The starting design is a 116-residue nanobody directed at an FHA domain-containing protein from Hyphomicrobiales. It sits against a helical stretch of the target and a neighbouring strand, mainly through CDR2 and CDR3. All structures and binding outcomes here are computed predictions, and none is an experimental measurement.

Target sequence: MLPHVTLTLARGPDFPDGSVDRGYEIDAPLDADGQLDPALWLEQRVHCRVRRFWLGEPNRDGRLVHRQGGFGGGTWLIDYDDRTTDDDEPGYRLGSHRFIKGEYVSIRDDDTMRTFRVSHVRRS

Starting nanobody sequence: QLQLVESGGGLVQAGGSMRLSCAASGSIRGYIVGWHRQAPGKQRELVAAIYDTITAYDDSVKGRFTISRDNTKNTVYLQMNSLKVEDTAVYYCARQDYTSDEWDYWGQGTQVTVSS

Predicted starting complex, target first:
Amino acid sequence: MLPHVTLTLARGPDFPDGSVDRGYEIDAPLDADGQLDPALWLEQRVHCRVRRFWLGEPNRDGRLVHRQGGFGGGTWLIDYDDRTTDDDEPGYRLGSHRFIKGEYVSIRDDDTMRTFRVSHVRRS
Amino acid sequence: QLQLVESGGGLVQAGGSMRLSCAASGSIRGYIVGWHRQAPGKQRELVAAIYDTITAYDDSVKGRFTISRDNTKNTVYLQMNSLKVEDTAVYYCARQDYTSDEWDYWGQGTQVTVSS
């Protein structure tokens, strides 16, 4: 089974203390180093599910996808089930993306780039 | 509308090799193409997939099967080596958008029969 990752909002301008009630749960195709693996994604695509949770807003569900040759080269995106347009500008931009507890990742949520902490990783 | 046509199936002895082709009537660039198989009385299963240069394989065929493509011919190949009787099935190619979890176009299938 794919690792299950919990991300929670890190400290930032809009949320000076961060938030445990704002973040993502991802069934992620991780290699042994905790990095997203495109071959594992291709193999396990239907299982790479994403849930965004944000206090005061309904949950949004979607999938993690890998797009070759996007803006900035190959990119990892969240494709929400409720998407009503085909504007697929990259939403998830990777610098270093190690899904290991305590590391940080950035996700563009709507037009806002936000930083999240990896709070939990359950490997099976 | 896109059409996918498989060819290359037939009868082969165990231990032998066979190459399947999936010819597309239009561009498959930017799409995932998968080879699936269905043995009698069994569910259809994904065997191999290709997306640009990224490939993935079912564990039962790793090291024996190779998926590849030729974008100038809009054709995807499945090279099957060291064939086993349990590889006997109808083989189908299918296309999937990378943002979809469904295969939206399917070929008609080609029979592969591996005799002992």

Numbering is sequential along each chain and follows no antibody scheme. In the binder's CDR2, Tyr51 lies against target Trp41, Leu42 and Gln68 and hydrogen-bonds to the backbone of His66 and Gln68. Binder Ala49, Ile54 and Ala56, with Ile32 from CDR1, gather around target Leu42. CDR3 hydrogen-bonds to target Arg45 and Arg63, largely through its own backbone, and binder Asp101 forms a salt bridge with Arg63. Each candidate is made from, and compared with, the best design so far, called the parent sequence.

The predicted affinity conferred by D52N+T99M about equals that of the parent sequence, which is retained. Binder Asn52 rests on target Gln68 as the aspartate does. Binder Met99 keeps the backbone hydrogen bond to target Arg63 and adds packing against Asp79 and Asp88, while binder Ser100 gains a backbone bond to Arg63. The extra contacts bring no evident net benefit.

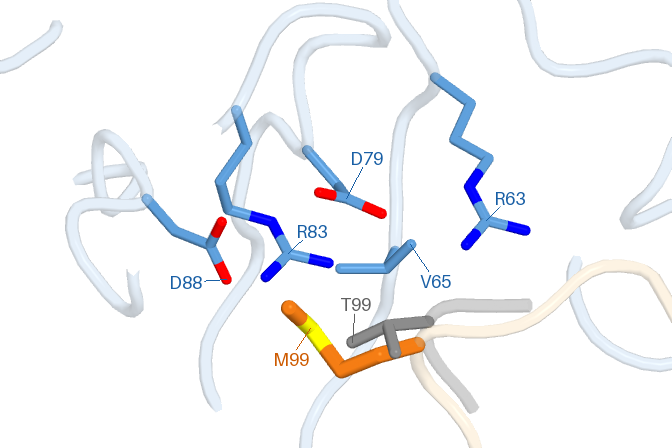
The T99M swap near target Arg63, Asp79 and Asp88, with the old side chain in gray, the new one in orange and target residues in blue. These views use one predicted model apiece and draw its polar contacts as dashes; only those that persist from model to model count as bonds in the text.

For I54V, the direction of predicted binding is downward. Binder Ile54 covers Pro38, Ala39 and Leu42, a nonpolar patch on the target helix. The candidate cannot be placed reliably, but valine is one carbon shorter and may fill this space less well.

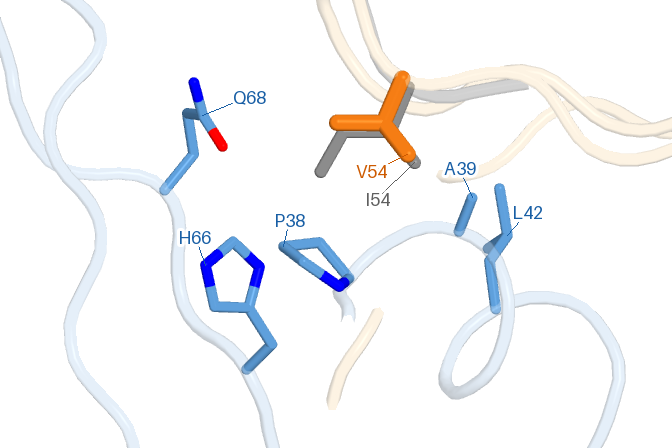
The I54V swap beside target Pro38, Ala39 and Leu42.

The Y51S candidate's modelled affinity sinks below that of the parent sequence, and its binding arrangement is uncertain. Serine keeps a hydroxyl but lacks the ring that lies against target Trp41 and Leu42. It is probably also too short to reach the backbone of His66 and Gln68.

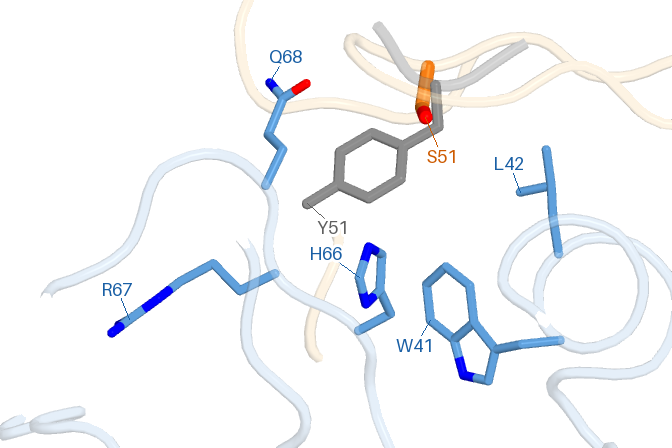
The Y51S candidate laid onto the parent's pose, with target Trp41, Leu42, His66 and Gln68.

The computed affinity conferred by I54P trails that of the parent sequence. No dependable pose emerges, so the cause is inferred: proline cannot extend over target Pro38, Ala39 and Leu42 as isoleucine does, and its ring may also distort the CDR2 backbone.

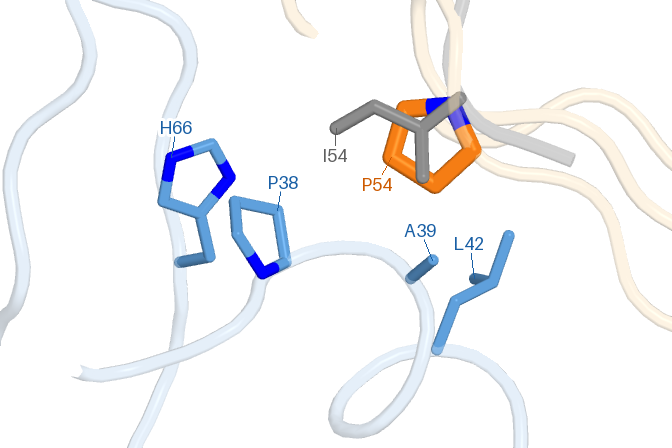
The I54P swap with target Pro38, Ala39, Leu42 and His66.

With Y51F+I54M, predicted binding moves downward, and the complex is poorly defined. Phenylalanine lacks the hydroxyl that lets binder Tyr51 bond to the target backbone. Methionine puts a flexible chain where a branched one meets the target helix. Either swap, or both, could be responsible.

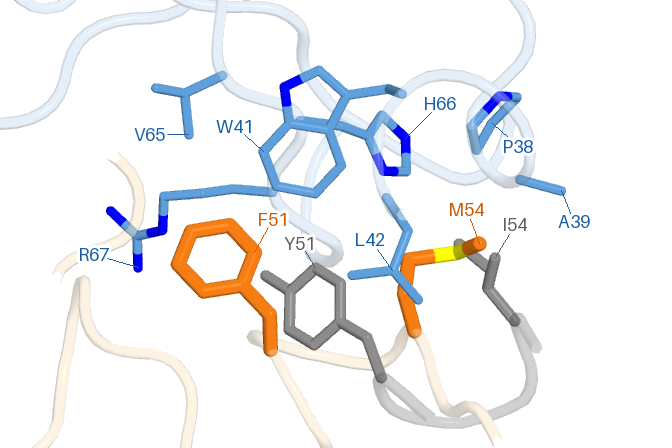
The Y51F+I54M swaps among target Pro38, Trp41, Leu42 and His66.

The D101K candidate's affinity is expected to fall below that of the parent sequence. The swap removes the acidic partner of target Arg63 and brings a positive charge toward both Arg63 and Arg45. Repulsion is a plausible cause, although there is no trustworthy pose in which to check it.

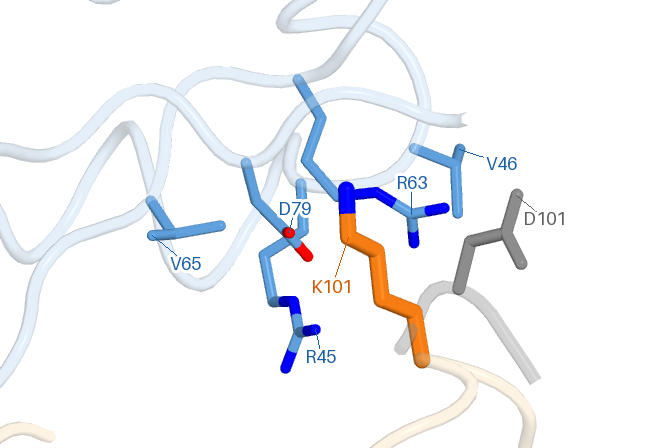
The D101K candidate laid onto the parent's pose, with target Arg45, Val46 and Arg63.

The predicted affinity conferred by D52G exceeds that of the parent sequence, and the swap is carried forward. Binder Asp52 leans on target Gln68, whereas glycine only grazes it. Elsewhere, binder Tyr98 gains packing against target His66, and framework Asp59 of the binder no longer sits close to the like charge of target Glu43. Glycine allows backbone angles that other residues resist, so it may let the nanobody settle more favorably.

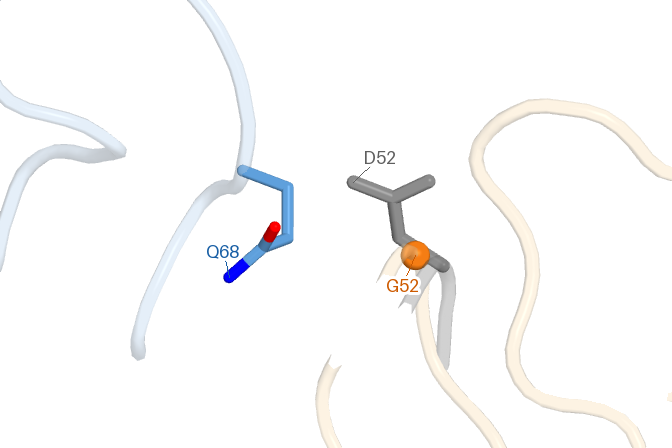
The D52G swap next to target Gln68.

For T53R+T55L, modelled binding shifts downward. Before and after the swaps, binder position 53 makes only marginal contact with target Gln68, as does position 55 with target Ala39 and Leu42. The contacts do not explain the loss.

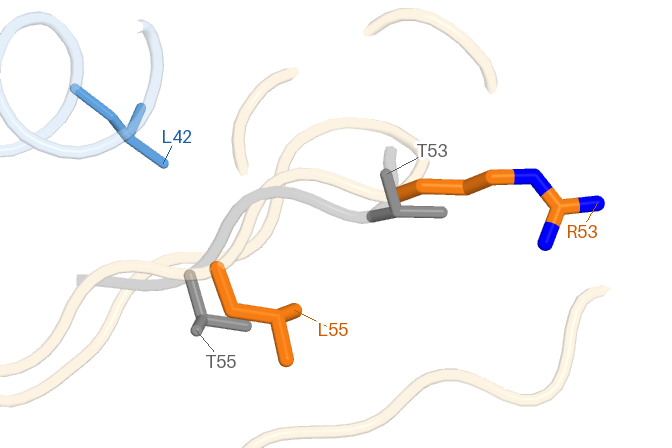
The T53R+T55L swaps with target Leu42.

The S100W candidate's predicted affinity sinks far below that of the parent sequence. Binder Ser100 hydrogen-bonds to target Arg45 through its backbone, and with tryptophan the nanobody has no well-defined placement. The broad, rigid ring may prevent CDR3 from taking the shape that this bond requires.

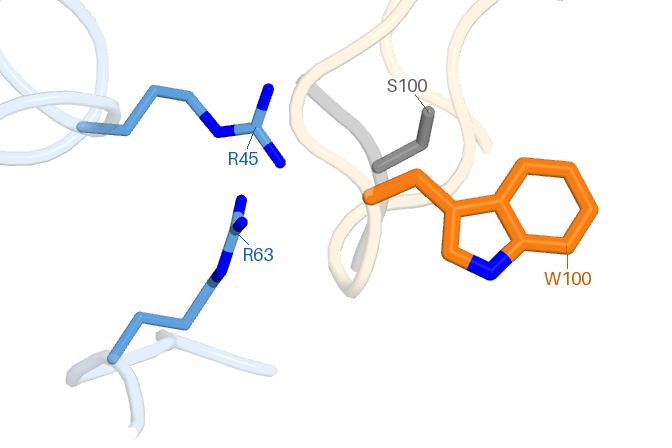
The S100W swap near target Arg45 and Arg63.

The computed affinity conferred by D101L exceeds that of the parent sequence, and this candidate becomes the new parent. In the Gly52 background, binder Asp101 only brushes target Arg45, Val46 and Arg63, without the salt bridge of the starting design. Leucine packs against these same residues. Arginine has a hydrocarbon stem beneath its charged tip, so the arginines and the valine probably offer a nonpolar surface that suits leucine.

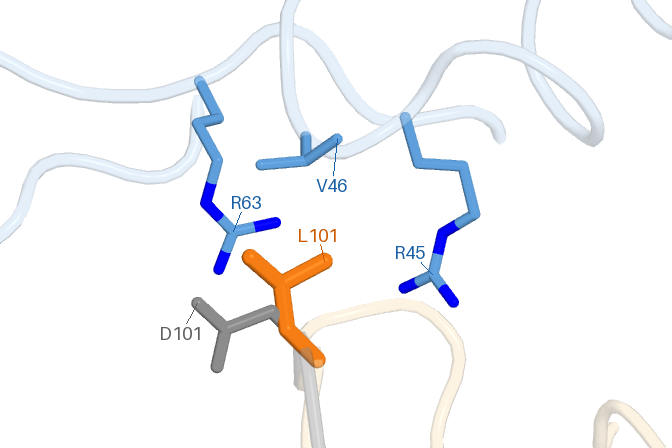
The D101L swap with target Arg45, Val46 and Arg63.

With T53V, predicted binding moves sharply downward, and no reliable pose is found. Valine matches threonine in shape but has a methyl in place of the hydroxyl. Binder Thr53 scarcely reaches target Gln68, so its contacts do not account for a loss this large.

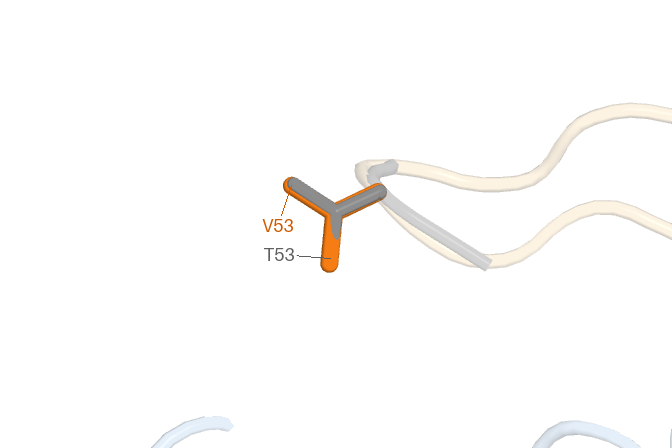
The T53V candidate laid onto the parent's pose, with no target residue close enough to be drawn.

The I28L+D97H candidate's modelled affinity rises above that of the parent sequence, and both swaps are kept. Binder position 28, in CDR1, has no persistent target contact with either side chain. Binder Asp97 makes only slight contact with target Arg45 in the parent, whereas His97 forms a backbone hydrogen bond to it, and binder Thr99 gains packing against target Pro90. This suggests a better-seated CDR3, although the contributions of the two swaps cannot be separated.

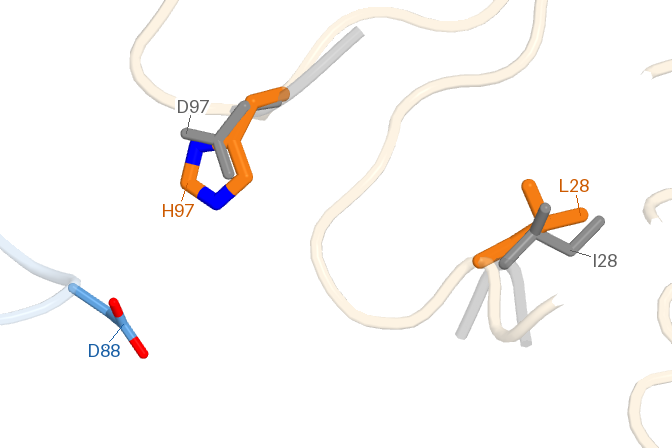
The I28L+D97H swaps with target Asp88.

The predicted affinity conferred by Q96W trails that of the parent sequence by a wide margin. Binder Gln96 hydrogen-bonds to target Arg45, a role suited to its amide oxygen. Tryptophan has no equivalent acceptor and is much bulkier. The candidate's placement is uncertain, but a lost bond and crowding are both plausible.

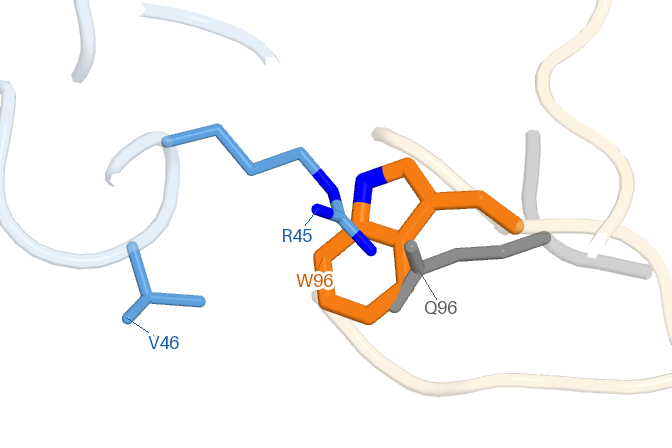
The Q96W swap beside target Arg45 and Val46.

For the reversion L101D, the direction of computed binding is downward. The packing of binder Leu101 against target Arg45, Val46 and Arg63 gives way to glancing contact, and no salt bridge returns. This supports the inference that nonpolar packing is worth more here than a complementary charge.

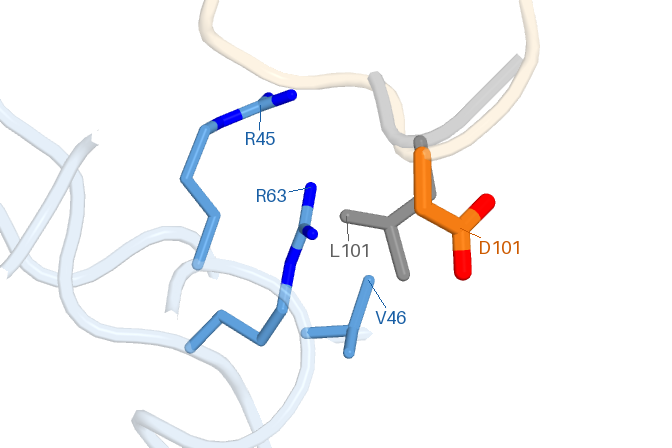
The L101D swap with target Arg45, Val46 and Arg63.

When T53V is tried again, now alongside binder Leu28 and His97, predicted affinity stays about level with the parent sequence, and the swap is not kept. Threonine and valine both just skim target Gln68. The contrast with the earlier large loss suggests that the effect depends on the surrounding sequence, though the contacts do not show how.

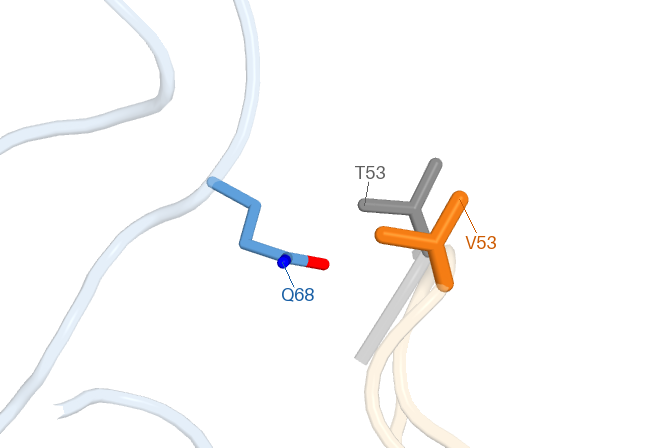
The T53V swap near target Gln68.

The modelled affinity conferred by S100R roughly equals that of the parent sequence, which stays in place. Binder Arg100 keeps the backbone hydrogen bond that serine makes to target Arg45. Since a long, flexible side chain is tolerated, the earlier loss with tryptophan more likely reflects shape or rigidity than size alone.

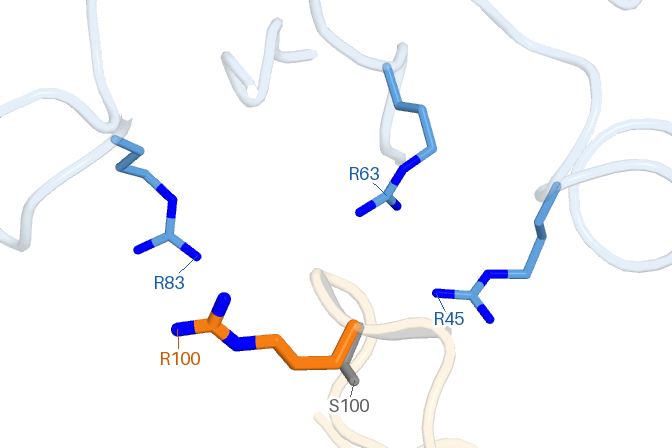
The S100R swap among target Arg45, Arg63 and Arg83.

For T55I, predicted binding shows no clear movement, and the parent sequence is unchanged. Isoleucine, like threonine, stays at the fringe of target Ala39 and Leu42. A more hydrophobic side chain probably gains little where it covers so little of the target.

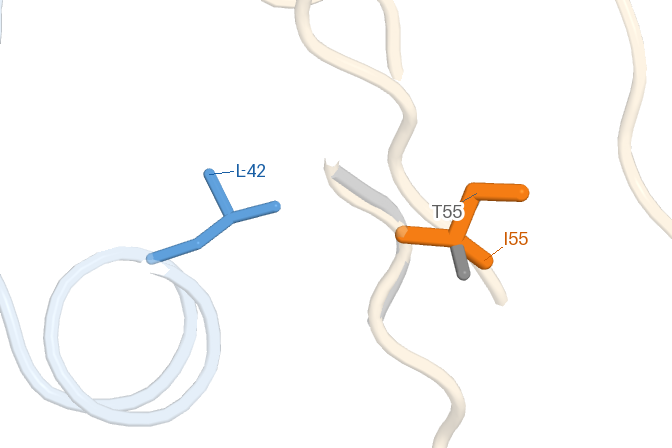
The T55I swap near target Leu42.

The H97V+E102P candidate's computed affinity drops far below that of the parent sequence. Binder Val97 loses the backbone bond to target Arg45, and position 102 has no lasting target contact before or after. The nanobody also shifts: its Tyr98 loses a backbone bond to target Arg45, and its Thr99 loses both the bond to target Arg63 and the packing against Pro90. Branched valine and cyclic proline each restrict the backbone, so either could reshape CDR3.

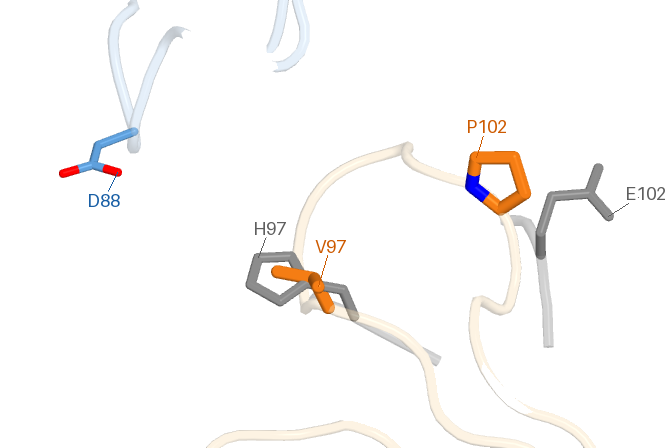
The H97V+E102P swaps with target Asp88.

The predicted affinity conferred by I32M+L101V falls far short of that of the parent sequence, and the pose is unresolved. In the parent, binder Ile32 lies against target Leu42 and Arg45, and binder Leu101 against target Arg45, Val46 and Arg63. Methionine may fit the first site poorly and valine may be too short for the second, but neither swap is tested alone.

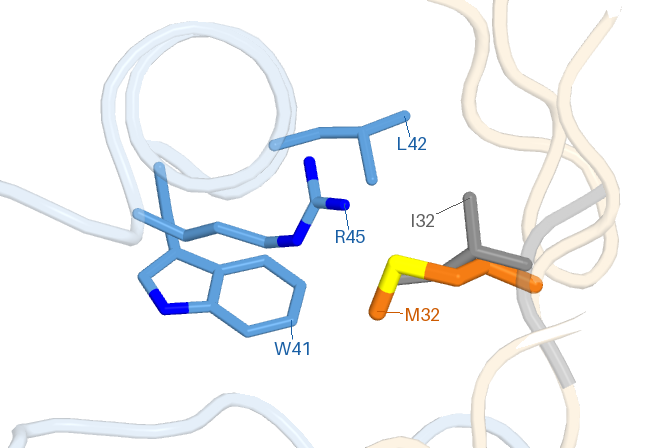
The I32M swap with target Trp41, Leu42 and Arg45.

The best design overall carries I28L+D52G+D97H+D101L. It is predicted to bind far better than the starting design, and its interface is modelled with confidence.

Final nanobody sequence: QLQLVESGGGLVQAGGSMRLSCAASGSLRGYIVGWHRQAPGKQRELVAAIYGTITAYDDSVKGRFTISRDNTKNTVYLQMNSLKVEDTAVYYCARQHYTSLEWDYWGQGTQVTVSS

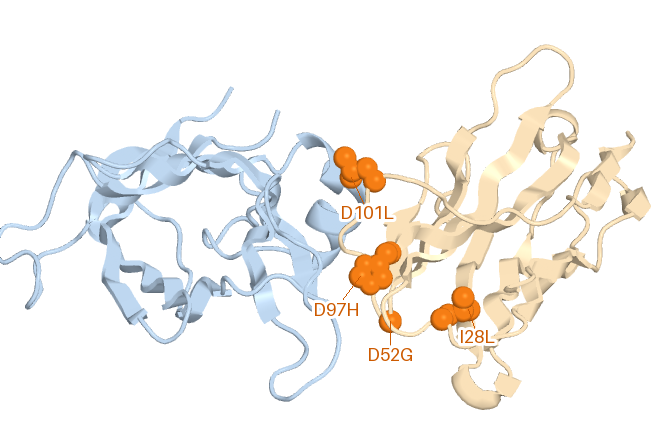
The whole final complex, with the target in pale blue, the binder in pale orange and the side chains that differ from the start as orange spheres.

Against this target, the predictions favor a binder that covers the helical patch around Leu42 with nonpolar side chains. Binder Ile32, Tyr51, Ile54 and Ala56 provide that cover. Isoleucine is preferred at position 54, and tyrosine at 51 supplies both a ring for packing and a hydroxyl for the backbone of target His66 and Gln68. Glycine is favored at binder position 52, while the swaps tried at the peripheral positions 53 and 55 bring no predicted gain.

The predictions also favor a CDR3 shaped to hydrogen-bond with the target's arginines. Binder Gln96 and the backbone of His97, Tyr98 and Ser100 engage target Arg45, and the backbone of binder Thr99 engages target Arg63. The ring of binder Tyr98 lies along target Val65, His66 and Arg67. At binder position 101, leucine is preferred to aspartate despite the positive charges nearby. The changes to avoid are smaller side chains at binder positions 51 and 54, tryptophan at 96 or 100, lysine at 101, and the pairs H97V+E102P and I32M+L101V, which probably disturb the loop shape or close packing on which the modelled interface rests.